Engineer: A lone phenylalanine is the only aromatic residue in a largely helical site on the bacterial ribonuclease VapC, the target of this 94-residue minibinder.

Target: MERLILDTGVLIAIERRKVSLDQVLADDDPAIAAITAAELLQGVELADDTNRVARQSFVDTVLATIPVEEYTVDVARAHARLLAHVRRAGQPRGAHGLIIAATALTTARAVVTHDKRARFDDLPGVRVRQL

Starting binder: SLRVIIFEFLLAANEAKSDKEVAAVTKKEVKAYNKEMEKSMKGLKPDSRKIVKANYKGYKKEVGKAMKIPDATARAKRAIDLIIANIRVYMALR

The two are predicted to dock like this:
């Protein structure tokens, strides 16, 4: 069994058929960070009229069948350490990516990503499954 | 897995280009879901299995009614909603 946090790009890639369902959802214990839920719901708000109903259905299914890990004080502690790390290293990261990584650290989950540019593996203690 | 089936159902129904294709996807994926759920229930502890089995029986009755809906898109939507509700009970008790 592997405990996973799916980054937002992976869920988008699943919706677009760029990542196979078996690659990601056959795992015993996938989860998403709370910020990923917000990003997916933002995608519904931004969808054109043609796509909105289908996207809402996809996001509802994600939220119904994949656990959402909360942003707790323990996540915030890990998040603060990552923020300090990237500042000291002079290597900025996207704000939402650091929240996903902090959630992964706090819940002992590996980050699943389709995007090498996010460089999750450069963050201290973060385990990565690169698709 | 149960997740793979419901996500495939959603994606295939959205990609279908005719009422005939939507209907075929719905029939295929409801059948696949029912088979996989019956298999998955066997792995539950006895108390959990009793609860999930009762919920599944209600689901089976409702999905049977859903499959008679004349509009293919409405049929698929109702079947998906019923599956999601049933999966939630299973996930809570596995």
């Amino acid at each position: 069994m592997e405990r996973l946090i799916l980054d937002t790009g992976v869920l988008i890639a699943i919706e677009r058929r760029k990542v196979s369902l078996d690659q990601v959802l056959a795992d015993d214990d996938p989860a998403i960070a709370a910020i990923t839920a917000a990003e997916l719901l933002q995608g519904v708000e931004l969808a054109d009229d043609t796509n909105r109903v289908a996207r809402q259905s996809f996001v509802d299914t994600v939220l119904a069948t994949i656990p959402v890990e909360e942003y707790t004080v323990d996540v915030a502690r890990a998040h603060a350490r990552l923020l300090a790390h990237v500042r000291r290293a002079g290597q900025p990261r996207g704000a939402h990516g650091l929240i996903i990584a902090a959630t992964a650290l706090t819940t002992a989950r590996a980050v699943v990503t389709h995007d090498k540019r996010a460089r999750f593996d450069d963050l201290p203690g973060v385990r990565v499954r690169q698709l | 897995s149960l997740r793979v089936i419901i996500f495939e159902f959603l994606l295939a129904a959205n990609e279908a280009k005719s009422d005939k294709e939507v209907a075929a996807v719905t029939k295929k994926e409801v059948k696949a879901y029912n088979k996989e759920m019956e298999k998955s229930m066997k792995g539950l502890k006895p108390d959990s299995r009793k609860i999930v089995k009762a919920n599944y029986k209600g689901y089976k009755k409702e999905v049977g009614k859903a499959m008679k809906i004349p509009d293919a898109t409405a049929r698929a939507k109702r079947a998906i909603d019923l599956i999601i509700a049933n999966i939630r009970v299973y996930m809570a008790l596995r």

Analyst: All structures and binding changes here are computed predictions, not laboratory measurements. Each design is compared with the current lead, initially the starting binder, and its replacements carry forward only if it ranks higher.

Engineer: Binder I84, in helix 4, rests against target T61. Does I84K push affinity up or down?

Analyst: Neither, by prediction. Lysine still meets T61, probably because its hydrocarbon stem can stand in for isoleucine.

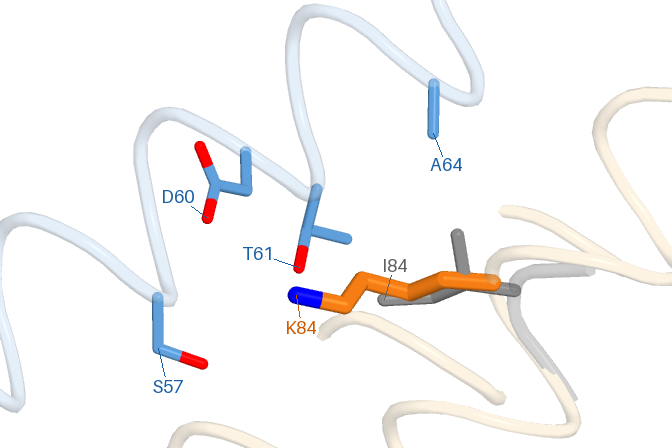
I84K near target T61 and A64, with the old side chain gray, the new one orange and target residues blue. Throughout, dashed lines are the polar contacts of just the one model drawn; some don't hold up in repeat predictions, and the text doesn't count them.

Engineer: Binder R88, also in helix 4, touches target A64. Does R88P bring stronger binding?

Analyst: No, predicted binding matches the current lead. Proline keeps that contact, and its tendency to disrupt helices carries no evident cost.

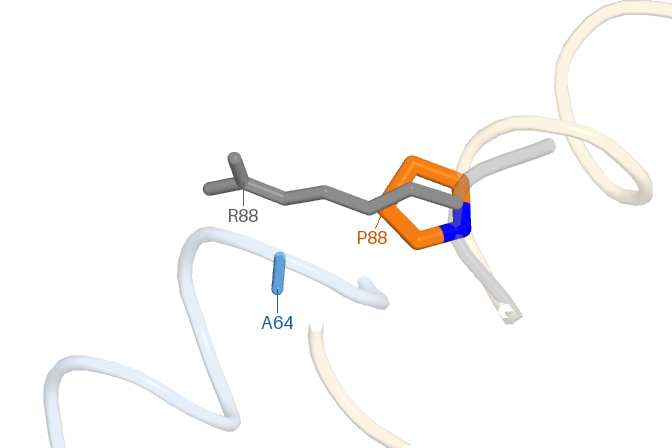
R88P beside target A64.

Engineer: In helix 1, binder L11 contacts target E15, R17, L21 and F58. Does L11H make the binder stick better?

Analyst: No, modelled binding stays roughly level. Histidine loses F58 but hydrogen-bonds to the target backbone at I14 and E15, which may compensate.

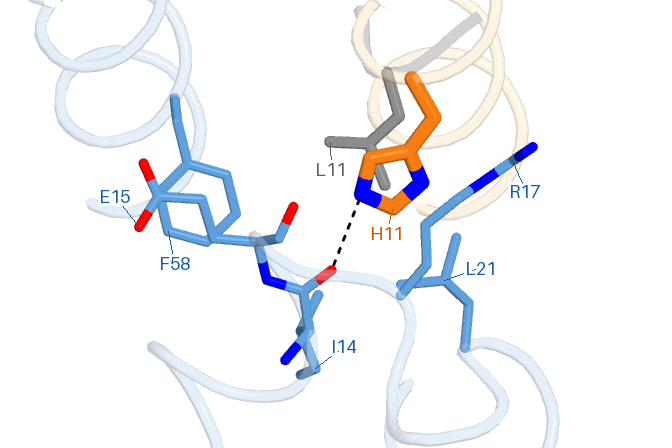
L11H among target I14, E15, R17, L21 and F58.

Engineer: Binder V25, in helix 2, makes no lasting contact with the target. Does V25I give a weaker binder?

Analyst: Not weaker, just equivalent in the prediction. Isoleucine also stays off the interface, which probably explains it.

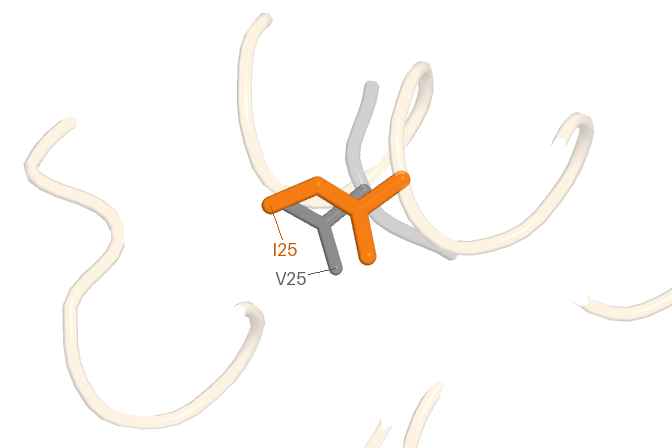
V25I, with no target residue near enough to draw.

Engineer: Back at binder R88, against target A64, does R88F move affinity up or down?

Analyst: Neither direction is predicted. The ring reaches only A64, so its bulk seems to add little.

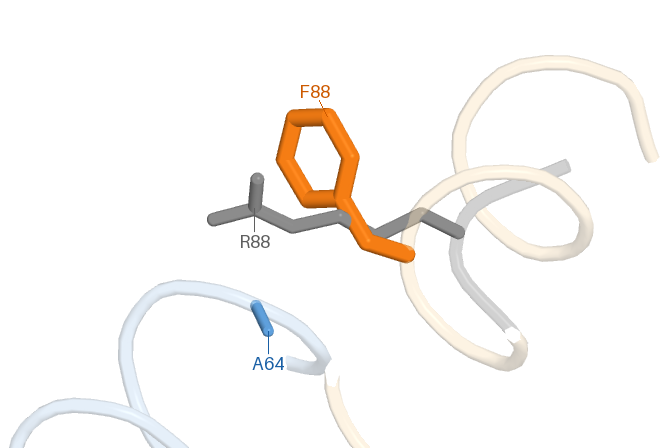
R88F beside target A64.

Engineer: Binder I87, in helix 4, leans on target T65. Does I87Q strengthen binding?

Analyst: No, computed binding matches the current lead. Glutamine only grazes T65, and binder I6 loses target T61, suggesting that those contacts contribute little here.

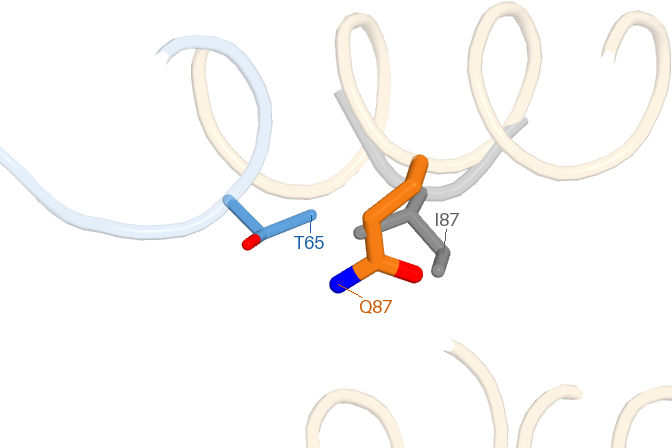
I87Q beside target T65.

Engineer: In helix 1, binder L10 contacts target S57 and T61, while binder A12 brushes target R17. Do L10T and A12G make it stick better?

Analyst: Yes, predicted binding improves, and this becomes the current lead. Threonine keeps both contacts and hydrogen-bonds to T61, while glycine still only skims R17. Binder N14 gains a hydrogen bond to target A64's helix, at the backbone of A54, and binder E8 reaches target L21. A hydroxyl plausibly suits the serine and threonine opposite, but neither replacement can be credited alone.

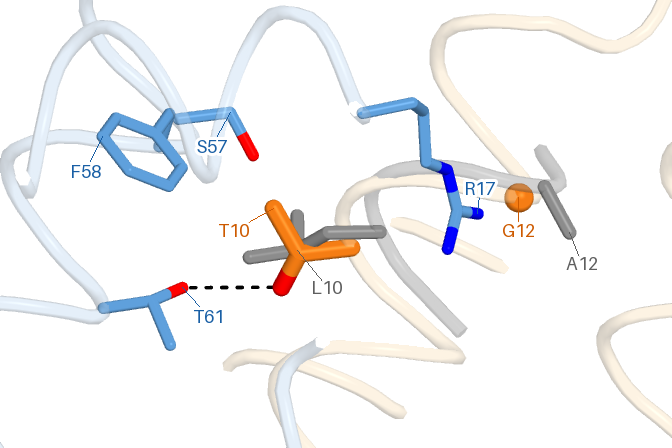
L10T and A12G with target R17, S57, F58 and T61.

Engineer: Binder T10 now hydrogen-bonds to target T61, and binder E15, in the same helix, forms a salt bridge with target R17. Do T10V and E15D weaken the binder?

Analyst: It is predicted to be equivalent. Valine touches target S57 and T61 without the hydrogen bond, and aspartate keeps the bridge. The hydroxyl therefore looks dispensable, though new contacts from binder helix 4 could mask its loss.

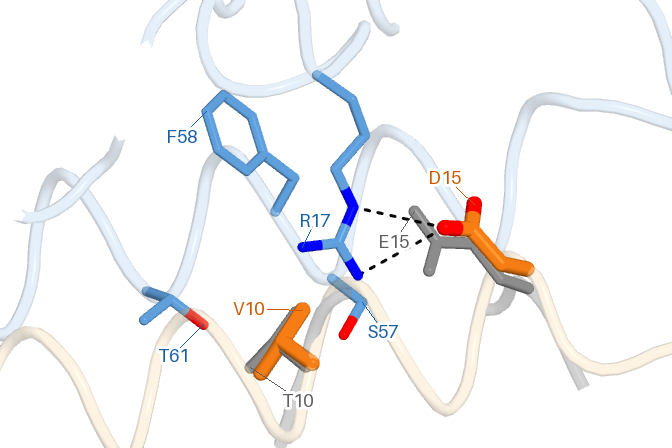
T10V and E15D with target R17, S57, F58 and T61.

Engineer: In helix 1, binder V4 touches target L21, L25 and A26, and binder F7 nestles among target L21, L25, F58, T61, V62 and I66. Do V4F and F7E push affinity up or down?

Analyst: Far down, by prediction. The new phenylalanine meets only L21 and D22 on the target, and glutamate loses F58, V62 and I66. A charge in that hydrophobic pocket is probably costly, though bulk at position 4 may also hurt.

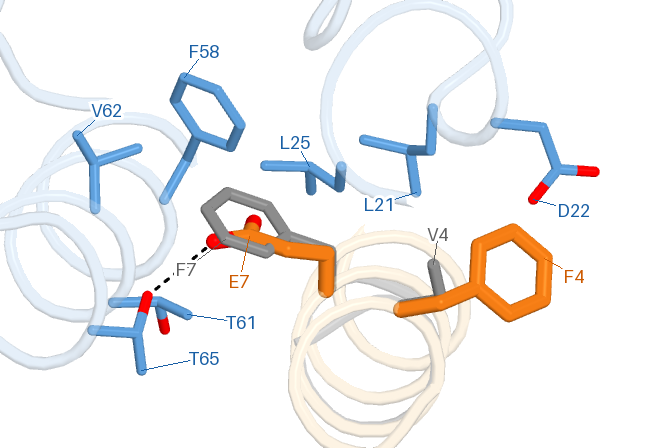
V4F and F7E with target L21, D22, L25, F58 and V62.

Engineer: Binder R88 still lies against target A64. Does R88A bring stronger binding?

Analyst: No, expected binding matches the current lead. Alanine has no persistent target contact, so the long side chain appears unnecessary.

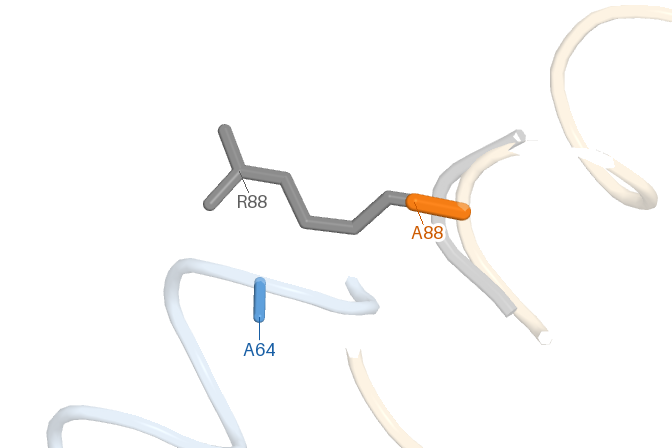
R88A near target A64.

Engineer: In the current lead, binder I87 only grazes target T65. Does I87F help the binder stick?

Analyst: Yes, modelled binding improves, and I87F joins the current lead. Phenylalanine settles against T65, as do binder I6 and I84, although I6 leaves target T61. Binder R88 hydrogen-bonds to the backbone of target A64. The larger side chain probably closes a gap and seats its neighbours better.

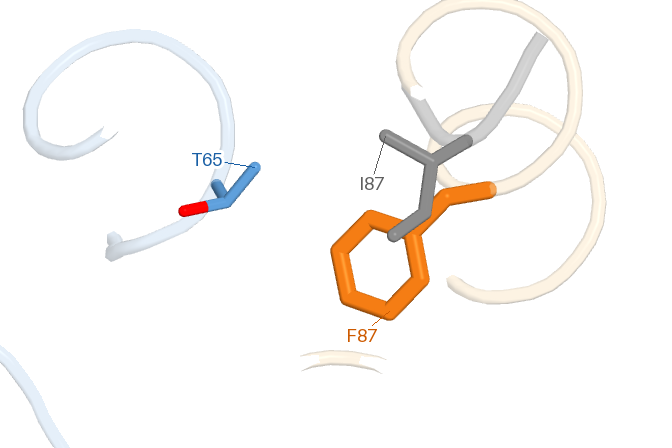
I87F beside target T65.

Engineer: Binder E8, in helix 1, forms a salt bridge with target R17 and touches target L21. Does E8L make a weaker binder?

Analyst: Not weaker, just equivalent as computed. Leucine keeps L21 and gives up the bridge, perhaps cheaply because binder E15 also pairs with R17.

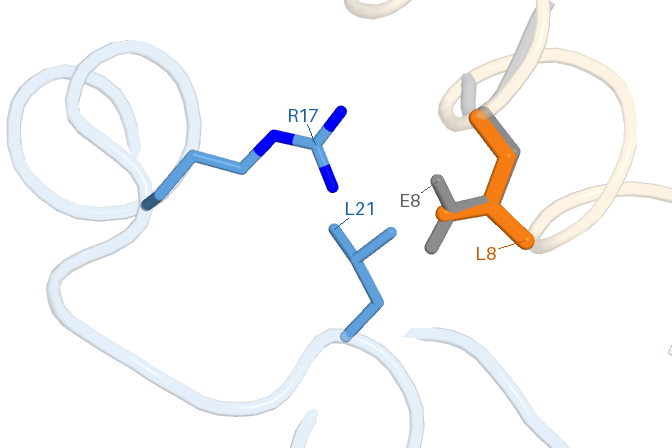
E8L with target R17 and L21.

Engineer: With binder F7 in the hydrophobic pocket and binder E8 paired with target R17, do F7M and E8D send affinity up or down?

Analyst: Neither, the prediction suggests. Methionine retains most pocket contacts, trading target I66 for I14, while aspartate keeps the bridge but leaves target L21. A long, flexible hydrophobic chain can apparently substitute for the ring.

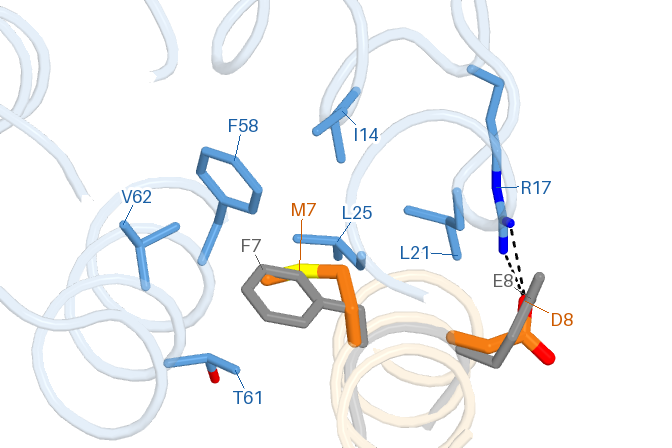
F7M and E8D with target I14, R17, L21, L25 and F58.

Engineer: Binder V4 meets target L21, L25 and A26, and binder N14, further along helix 1, touches target A54 and hydrogen-bonds to its backbone. Do V4Y and N14Q strengthen binding?

Analyst: No, predicted binding weakens. Glutamine preserves both interactions, but tyrosine exchanges target L25 and A26 for D22, as phenylalanine did. That suggests rings fit poorly at position 4, although neither appears without a second replacement.

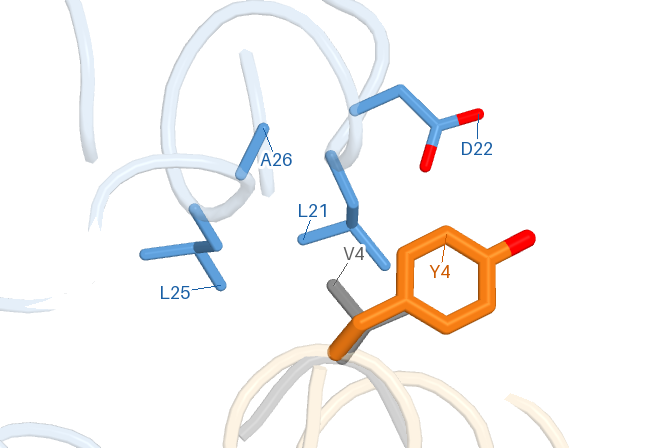
V4Y with target L21, D22, L25 and A26.

Engineer: Binder F7 fills the pocket, and binder F87 covers target T65. Do F7I and F87M make it stick better?

Analyst: No, modelled binding gets worse. Methionine still contacts T65, whereas isoleucine retains only target L21. The shorter, branched chain probably cannot span the pocket, though losing the ring at 87 may contribute.

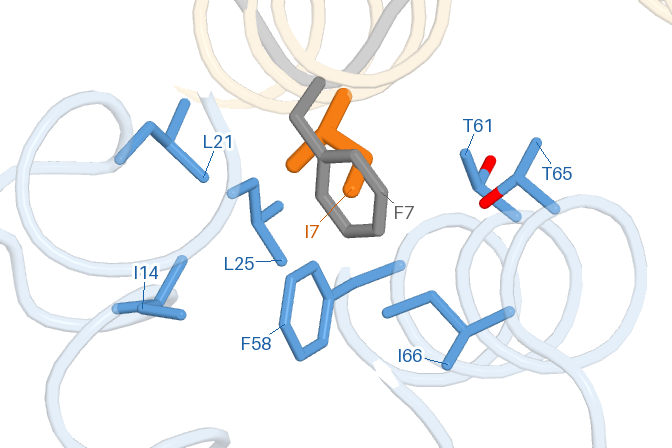
F7I with target L21, L25, F58, T61 and I66.

Engineer: Next to binder F7 in its pocket, binder L11 touches target E15, R17, L21 and F58. Do F7Y and L11F give a weaker binder?

Analyst: Yes, a far weaker one is predicted. Tyrosine loses target I66 but hydrogen-bonds to target T65 and the V62 backbone. Phenylalanine adds target I14, and binder T10 loses its packing against target T61. These contacts don't readily explain so large a drop. Burying a hydroxyl or crowding two rings together might.

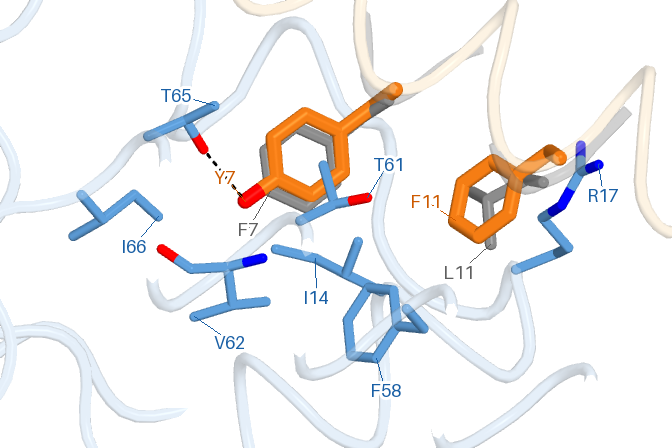
F7Y and L11F with target I14, F58, V62, T65 and I66.

Engineer: Binder R3, early in helix 1, touches target P30 and hydrogen-bonds to the backbone of target T65. Does R3M push affinity up or down?

Analyst: Neither, as modelled. Methionine instead lies against target L25, T65 and I66, so hydrophobic contact may offset the lost bond.

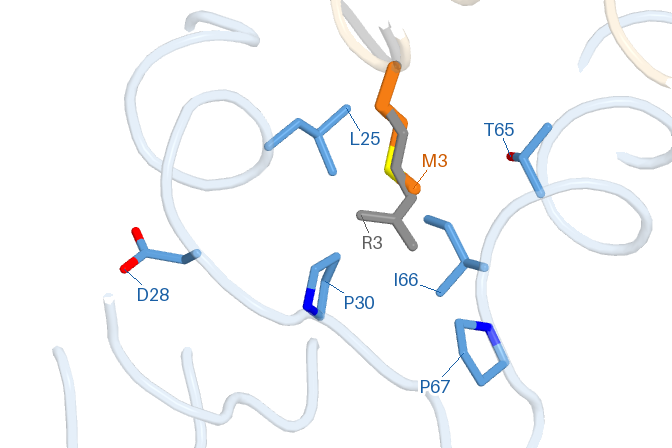
R3M with target L25, P30, T65 and I66.

Engineer: Returning to binder L11, against target E15, R17, L21 and F58, does L11I bring stronger binding?

Analyst: No, predicted binding matches the current lead. Isoleucine keeps R17 and F58 and swaps the other two for target I14, apparently an even exchange.

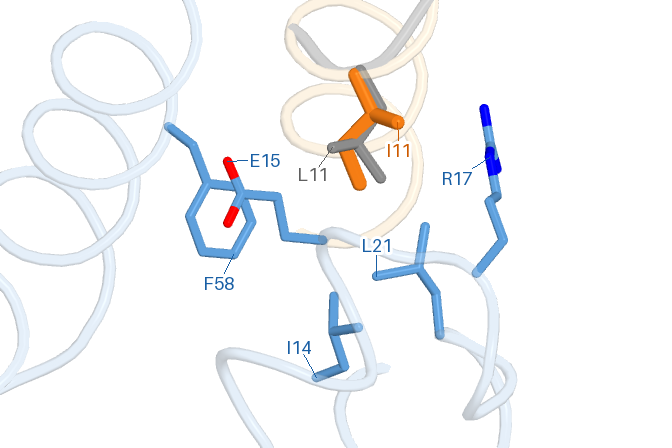
L11I among target I14, E15, R17, L21 and F58.

Engineer: And at binder R3, which meets target P30 and the T65 backbone, does R3W make it stick better?

Analyst: No, computed binding stays about where it was. Tryptophan keeps both interactions and adds target L25, while binder R94 pairs with target D29 and binder T10 leaves target S57. It is unclear why the added contacts bring no gain.

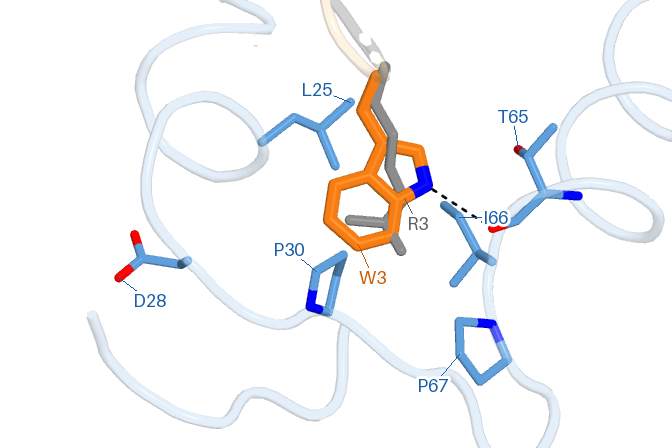
R3W with target L25, P30, T65 and I66.

Engineer: Which design ranks highest overall?

Analyst: The one carrying L10T, A12G and I87F. Its predicted binding is far better than the starting binder's, and its interface is modelled with confidence.

Final binder: SLRVIIFEFTLGANEAKSDKEVAAVTKKEVKAYNKEMEKSMKGLKPDSRKIVKANYKGYKKEVGKAMKIPDATARAKRAIDLIIANFRVYMALR

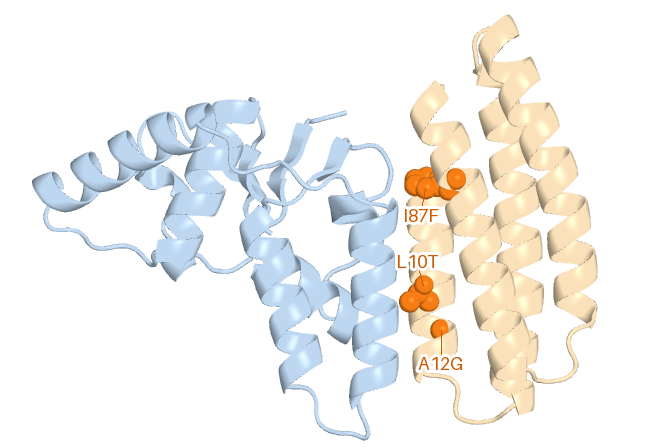
The final complex, with the target pale blue, the binder pale orange and side chains that differ from the start as orange spheres.

Engineer: What does this target want from a binder?

Analyst: The predictions favor an interface carried by binder helix 1, centred on phenylalanine at position 7 in the pocket around target L21, L25, F58 and V62. Methionine appears to serve there too. Beside it, they favor a compact valine at 4, while 11 accepts leucine, isoleucine or histidine.

At binder position 10, threonine or valine suits target S57 and T61, though both appear only alongside glycine at 12. An amide at 14 reaches the backbone of target A54, and acids at 8 and 15 pair with target R17, the one at 8 being expendable. On helix 4, phenylalanine at 87 is favored against target T65. Binder positions 3, 84 and 88 tolerate quite different chemistry.

The predictions disfavor designs with glutamate, isoleucine or tyrosine at 7, or a ring at 4 or 11. Each comes paired with another replacement, so the individual blame is uncertain, but every design predicted to bind more weakly alters this hydrophobic face of helix 1.